# Reshaping a nanobody against a DUF4625 domain-containing protein

The target is a DUF4625 domain-containing protein from *Carboxylicivirga sediminis*, possibly a single domain of it.

Target sequence: MTNPLYPGASAPFTIKAKRLEDGSITAVTNMKSIEAICIHKHTGTEIKKFFYDPTGETKEGYVNFHVPVDKMSITATMSEAETDALEEGTYDMMVVLRYYDARFEGGVRTAKYKALWFTIKKK

Starting nanobody: QVQLQESGGGLVQAGGSLRLSCAASGTILSDHITGWYRQAPGKERELVASIDPFGDTEYADSVKGRFTISRDNAKNTVYLQMNSLKPEDTAVYYCAVEIPEGPGRFEIEPYWGQGTQVTVSS

Predicted starting complex, target first:
């Protein structure tokens, strides 16, 4: 699967938090935290890191997501300048969702996903 | 089409062991989170154990130390080894794979097996 992106175009990556037991979408403010790390697939290089904590805490080396007013999604972006500087290849997002769940150690369940963001080709 | 086929359930005495299998077609399990859920009568379905694309596992406190999730990538199969079984482990056990939909968007679509009954007698 590919999602081609020309260098110099901006790119969004939008996340919705779903409770898998019943399929409901929850507001991102109900989460413990959300992280996403953009990774160049071939090299494993971390390109850009995003962090969201509903309490407003920040994480060194991470930037904020955009959170819409309805809080039912959260968006990571790369600017035109950032995409223009990228090497050729596939860029994945490692998404880390932390849910409150009393049945798990520390009251938190962590789910880690890998998802395609985009592919850069240079000519 | 994503298809999940569970097997290995049955009746077992307390203290016994069972091994559940979940064979998948139409998706590569090592690319996704795969998990075992269980549902006892009158209760919500609950996550028991999961394994992610990075090989990291998570267990509910009620099964930690007794159950082990593993994945055989060559067979595209996930297992749940259940040891030291208790009557409270009695439930229908479901395998699920969680697949992100669409590039540049992250919406999870779960695919479920039919379930396999595990009954632990005292």
């Amino acid at each position: 699967m590919t999602n081609p992106l020309y260098p110099g175009a901006s790119a969004p990556f939008t996340i919705k938090a779903k409770r898998l037991e019943d399929g409901s979408i929850t507001a991102v403010t109900n989460m413990k935290s959300i992280e996403a790390i953009c990774i160049h697939k071939h090299t494993g290089t971390e390109i850009k890191k995003f962090f969201y904590d509903p309490t407003g805490e920040t994480k060194e080396g991470y930037v904020n997501f955009h959170v819409p007013v309805d809080k039912m999604s959260i968006t990571a972006t790369m600017s035109e300048a950032e995409t223009d500087a990228l090497e050729e290849g596939t860029y994945d997002m490692m998404v880390v969702l932390r849910y409150y769940d009393a049945r798990f150690e520390g009251g938190v369940r962590t789910a880690k996903y890998k998802a395609l963001w985009f592919t850069i080709k240079k000519k | 089409q994503v298809q999940l086929q569970e097997s290995g359930g049955g009746l077992v005495q307390a203290g016994g062991s069972l091994r559940l299998s979940c064979a998948a077609s139409g998706t590569i399990l090592s690319d996704h989170i795969t998990g075992w859920y269980r549902q006892a009568p009158g209760k919500e379905r609950e996550l028991v154990a999961s394994i992610d694309p990075f090989g990291d596992t998570e267990y509910a406190d009620s099964v930690k130390g007794r159950f082990t999730i593993s994945r055989d990538n060559a067979k595209n199969t996930v297992y749940l080894q259940m040891n030291s079984l208790k009557p409270e482990d009695t439930a229908v056990y479901y395998c699920a794979v969680e697949i992100p939909e669409g590039p540049g968007r992250f919406e999870i679509e779960p695919y479920w097996g039919q379930g396999t009954q595990v009954t632990v007698s005292s």

Numbering is sequential along each chain, not an antibody scheme. Every structure and effect here is computed, and none has experimental confirmation.

The binder's CDR3 pairs backbone to backbone with the target strand bearing T14 and K16, placing binder F106 among hydrophobic side chains. CDR2 gathers around target K112, and framework residues meet the target's R103–E105 loop. Each variant is built on and compared with the incumbent, the best design so far.

## F54→K

Predicted affinity after F54→K stands far below that of the starting design. This CDR2 phenylalanine packs against target M94, K112 and K114, whereas the lysine variant cannot be placed reliably. Trading a ring for a positive charge beside two lysines plausibly costs packing and adds repulsion.

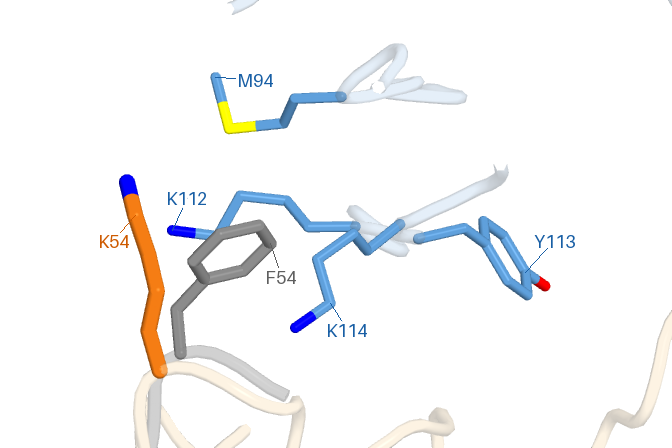
F54→K on the earlier pose near target M94, K112 and K114, with the old side chain gray, the new one orange and target residues blue. Throughout, dashed lines are the polar contacts of just the one model drawn; the text follows the consensus of the predictions, so the two can differ.

## F106→L

For F106→L, the predicted outcome is a gain of affinity. Leucine keeps the contacts with target F13, I15, V95 and Y113 and the backbone hydrogen bonds to T14 and K16, giving up only L97. Binder R105 now touches target T14, and binder P110 reaches target L20. A smaller hydrophobic side chain may let CDR3 settle more closely. This variant becomes the incumbent.

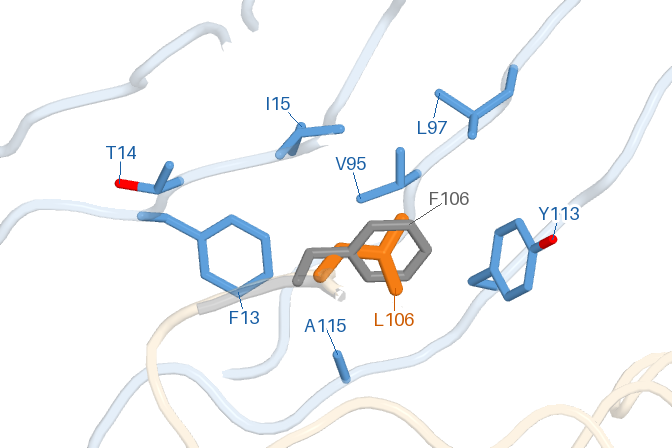
F106→L among target F13, I15, V95, L97 and Y113.

## F54→K with L106 in place

Modelled affinity following F54→K decreases sharply against the new incumbent. The ring's packing on target M94 and K112 again gives way to an uncertain pose, so the change in CDR3 does not make lysine acceptable here.

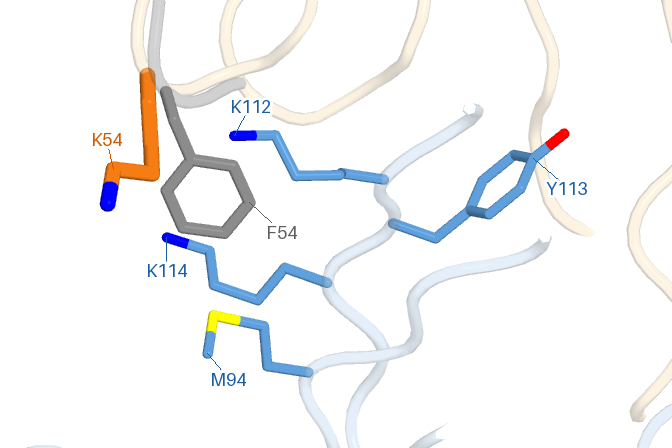
F54→K on the earlier pose beside target M94 and K112.

## D52→T and L106→F

The binder is changed by D52→T and L106→F, and a severe impairment of binding is predicted. No dependable pose emerges. Phenylalanine at 106 was accommodated at the start, so suspicion falls on threonine, which removes a negative charge beside target K112, though it is not tested alone.

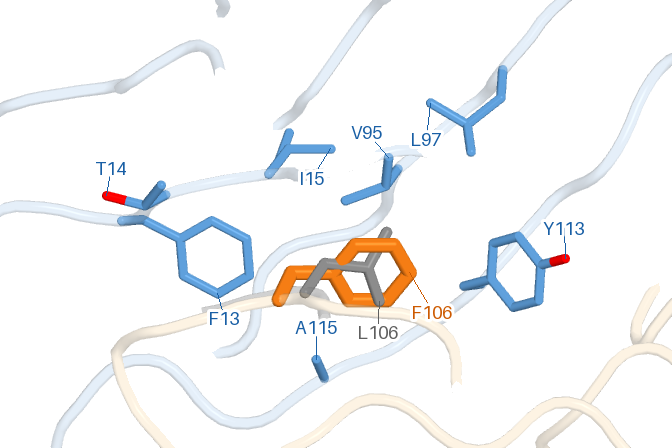
L106→F near target F13, I15, V95 and Y113.

## Y59→W and L106→Y

Here's the takeaway for Y59→W with L106→Y: predicted binding deteriorates greatly. Binder Y59, in CDR2, only grazes target F104, while L106 sits in the hydrophobic pocket. A hydroxyl may be hard to bury there, but with the pose unresolved, either larger ring could be responsible.

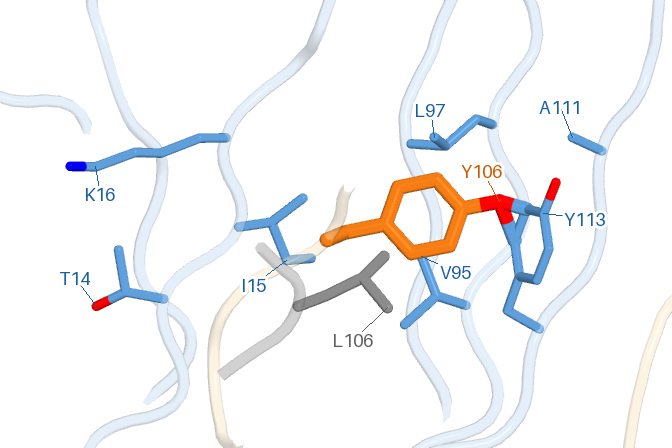
L106→Y near target I15, V95, L97 and Y113.

## D52→I and F54→Y

After D52→I and F54→Y, computed affinity stands far below the incumbent's. Both original residues rest against target K112, and the variant has no convincing placement. Removing a carboxylate near the lysine or adding a hydroxyl near target M94 could each be costly.

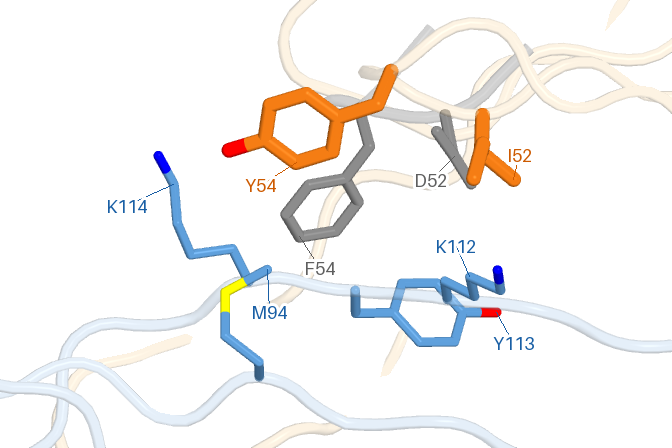
D52→I and F54→Y around target M94 and K112.

## E98→D and I108→T

The prediction for E98→D with I108→T is a gain of affinity. In CDR3, the shorter aspartate still packs on target L20 and Y113 and hydrogen-bonds to the tyrosine. Threonine keeps the backbone hydrogen bond to target K18 and the contact with Y113, but leaves L20.

Binder Y37 now meets target L20 and binder P53 meets target K114, while binder E58 loses its packing on target R109. Smaller side chains may allow a closer fit, though neither can be credited separately. Both pass into the new incumbent.

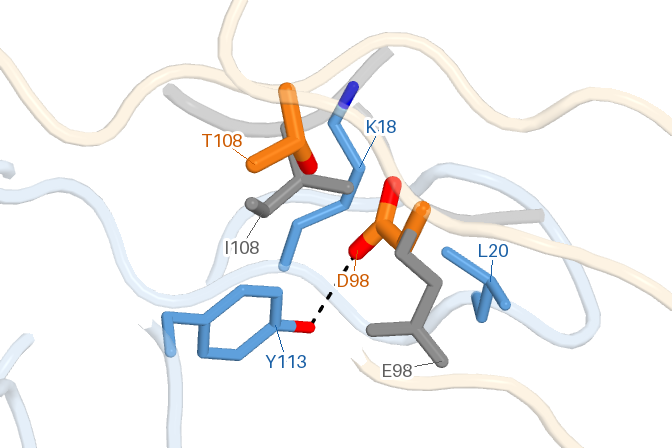
E98→D and I108→T beside target K18, L20 and Y113.

## D56→G and L106→H

Following D56→G and L106→H, expected affinity decreases steeply, and the pose becomes uncertain. Glycine removes a CDR2 salt bridge to target K112, while histidine puts a polar ring at the pocket position. Either could explain the loss.

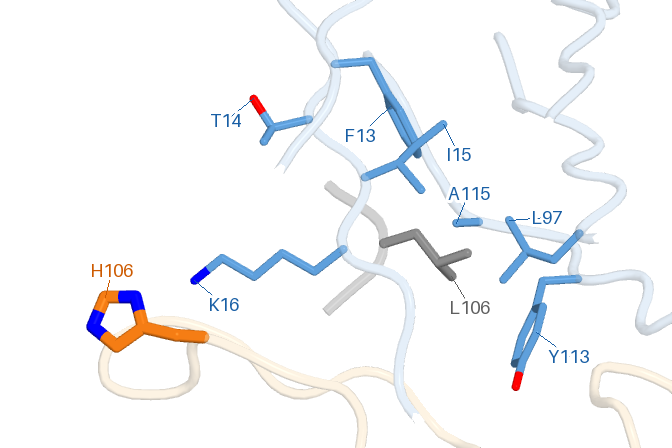
L106→H on the earlier pose near target F13, I15 and Y113.

## P103→W and L106→V

Changing the binder by P103→W and L106→V brings a major predicted impairment, with no trustworthy pose. The CDR3 proline lies against target N3 and L116, where tryptophan may be too bulky. Valine stays hydrophobic but may be too short to fill leucine's pocket.

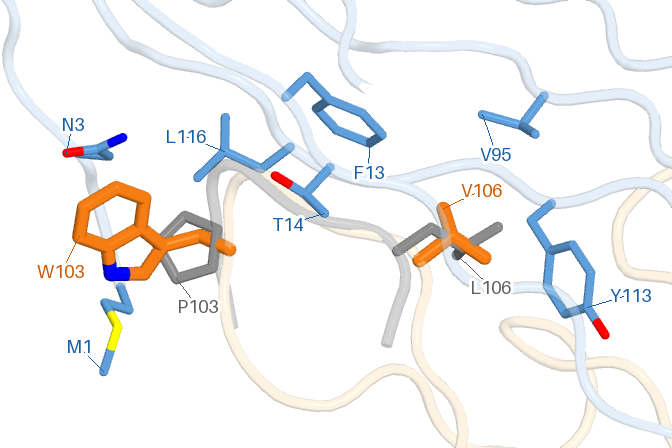
P103→W and L106→V near target N3, L116, F13 and V95.

## P53→H

The takeaway for P53→H is that modelled binding deteriorates markedly. Proline packs on target K114, but histidine finds no stable contact and the binder shifts. Binder F54 and D56 lose their packing on target K112, and framework L47 leaves target R109. Proline probably holds CDR2 in a shape that presents its neighbors to the target.

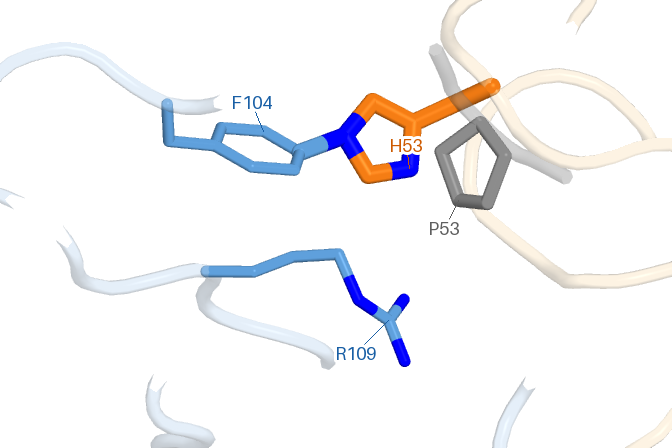
P53→H with the old binder laid onto the new pose, alongside target F104 and R109.

## P53→E and Y59→I

Predicted affinity after P53→E and Y59→I falls far below the incumbent's, and the binder's placement is unclear. Glutamate might seem a natural partner for target K114, but losing proline's constraint could outweigh any attraction. Replacing Y59, despite its marginal contact with target F104, may also contribute.

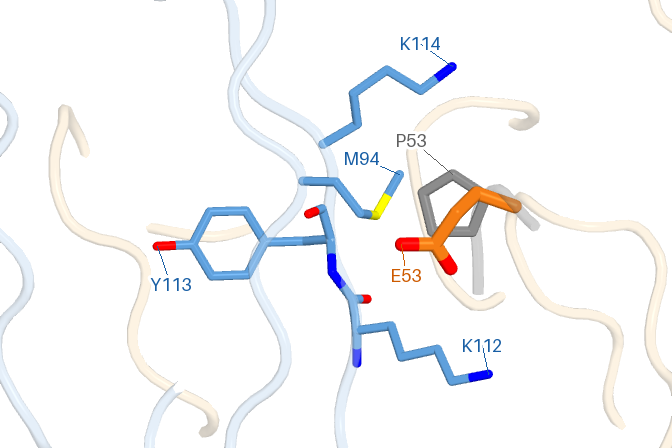
P53→E near target K112, Y113 and K114.

## D98→E and L106→R

For D98→E with L106→R, the computed outcome is a large loss of affinity. No reliable pose is found. Glutamate at 98 sat against target L20 and Y113 in earlier designs, so arginine's charge in the hydrophobic pocket is the likelier cause.

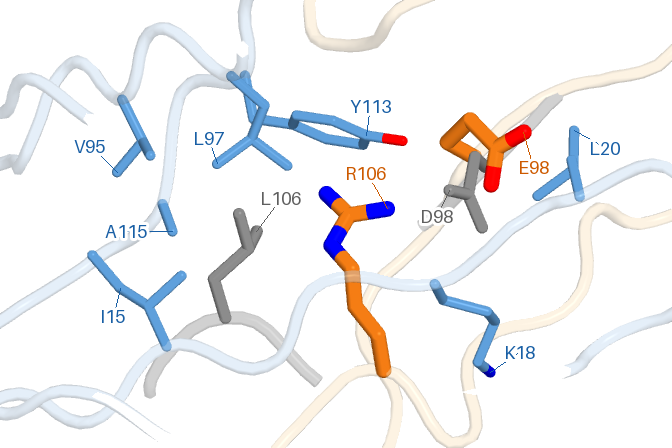
D98→E and L106→R on the earlier pose near target L20, I15, V95 and Y113.

## P103→V and R105→E

With the incumbent as reference, predicted affinity following P103→V and R105→E decreases. Valine keeps proline's contacts with target N3 and L116 and adds M1, and glutamate packs on target T14 as arginine did. The losses lie elsewhere: binder P53, D56 and P100 stop packing on target K114, K112 and A115, respectively. A changed CDR3 shape or charge may unsettle the wider fit.

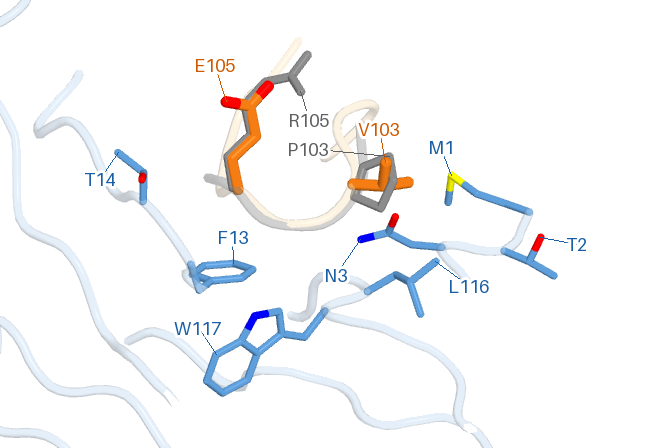
P103→V and R105→E near target M1, N3, T14 and L116.

## E58→L

The binder is changed by E58→L, with essentially no net effect on predicted binding. This CDR2 glutamate packs on target T110 and hydrogen-bonds to its backbone, whereas leucine leans on target F104. Hydrophobic contact seems to offset the lost polar one. The incumbent keeps E58.

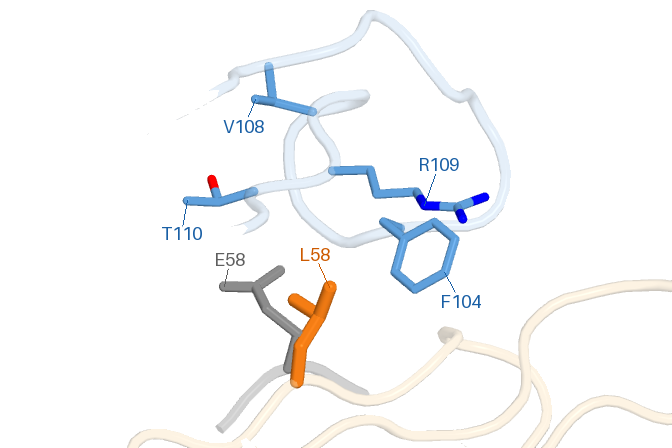
E58→L near target F104 and T110.

## D52→Q

Here's the takeaway for D52→Q: computed binding deteriorates sharply. Glutamine still packs on target K112 and adds a hydrogen bond to its backbone, and binder E58 gains contacts with target F104 and R109. However, binder F54 and D56 lose their packing on K112, and binder P53 leaves target K114. The longer, neutral side chain appears to disrupt the cluster around these lysines.

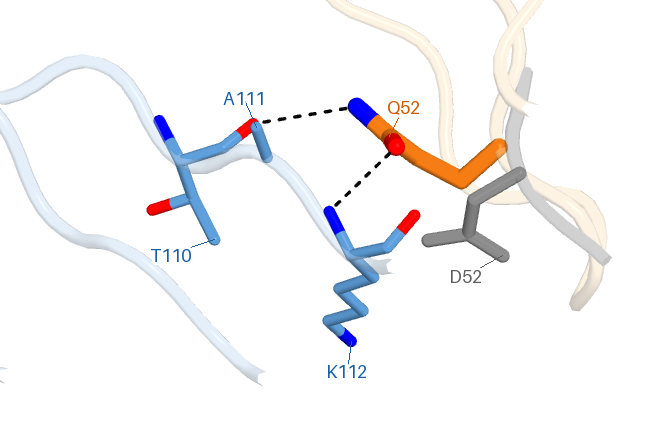
D52→Q beside target T110, A111 and K112.

## D52→G and L106→T

After D52→G and L106→T, modelled affinity stands far below the incumbent's, without a credible pose. Glycine removes the side chain facing target K112, and threonine offers the pocket a smaller, more polar group. Their effects cannot be separated.

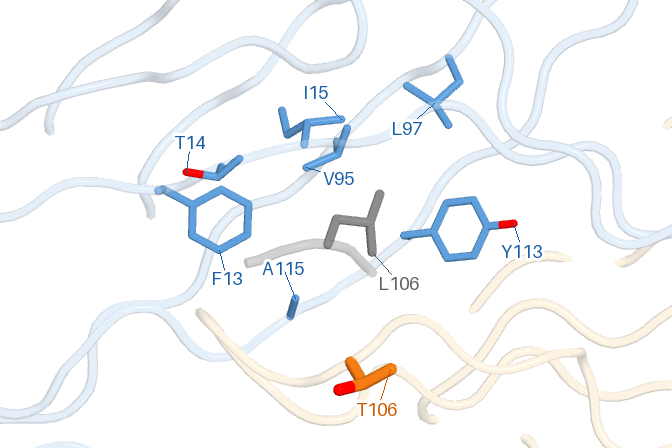
L106→T on the earlier pose near target F13, I15, V95 and Y113.

## I33→L and P110→T

For I33→L with P110→T, the predicted outcome is a gain of affinity. In CDR1, leucine packs on target A111 and Y113 just as isoleucine did. In CDR3, threonine exchanges proline's contact with target L20 for a hydrogen bond to target K18. That lysine also gains a salt bridge from binder D98 and another hydrogen bond from binder T108. This polar network is a plausible source of the gain, although neither substitution is isolated. Both are kept.

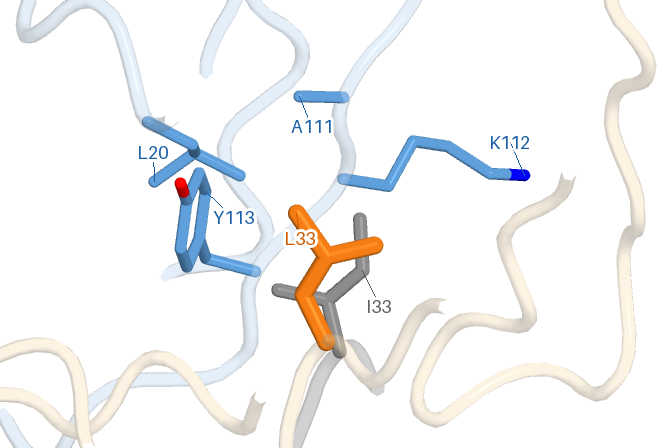
I33→L near target A111 and Y113.

## The final design

The best design carries I33→L, E98→D, F106→L, I108→T and P110→T. Its interface is modelled with confidence, and its predicted binding is far better than the starting design's.

Final sequence: QVQLQESGGGLVQAGGSLRLSCAASGTILSDHLTGWYRQAPGKERELVASIDPFGDTEYADSVKGRFTISRDNAKNTVYLQMNSLKPEDTAVYYCAVDIPEGPGRLETETYWGQGTQVTVSS

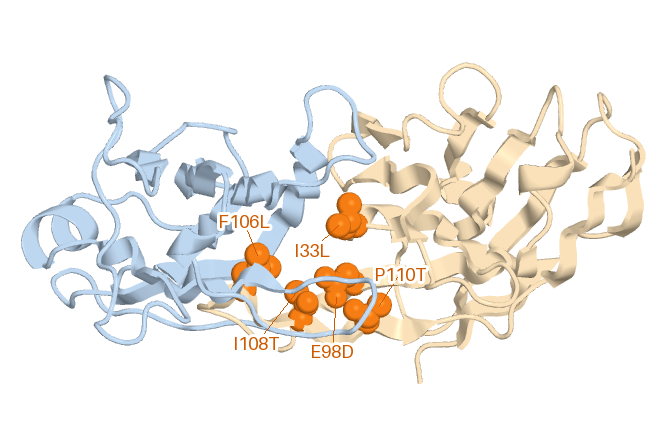
The final complex, with the target pale blue, the binder pale orange and side chains that differ from the start as orange spheres.

## What this target wants

The predictions favor a CDR3 paired with the target's T14–K16 strand, with leucine at binder 106 against target F13, I15, V95 and Y113. Phenylalanine serves less well. Polar, charged or smaller replacements fare badly, though always alongside another substitution. Nearby, the favored design surrounds target K18 with short polar side chains, binder D98, T108 and T110, and rests hydrophobic binder L33 on target A111 and Y113.

In CDR2, the predictions favor aspartates at 52 and 56 for salt bridges to target K112, proline at 53, and phenylalanine at 54 against target M94. Binder 58 accepts glutamate or leucine. Framework L47, A60, D61 and K64, never varied, continue to meet the target's R103–E105 loop.

The clearest things to avoid are a positive charge at binder 54, replacing binder P53 or D52, and gaining a local contact at the expense of the packing around target K112 and K114.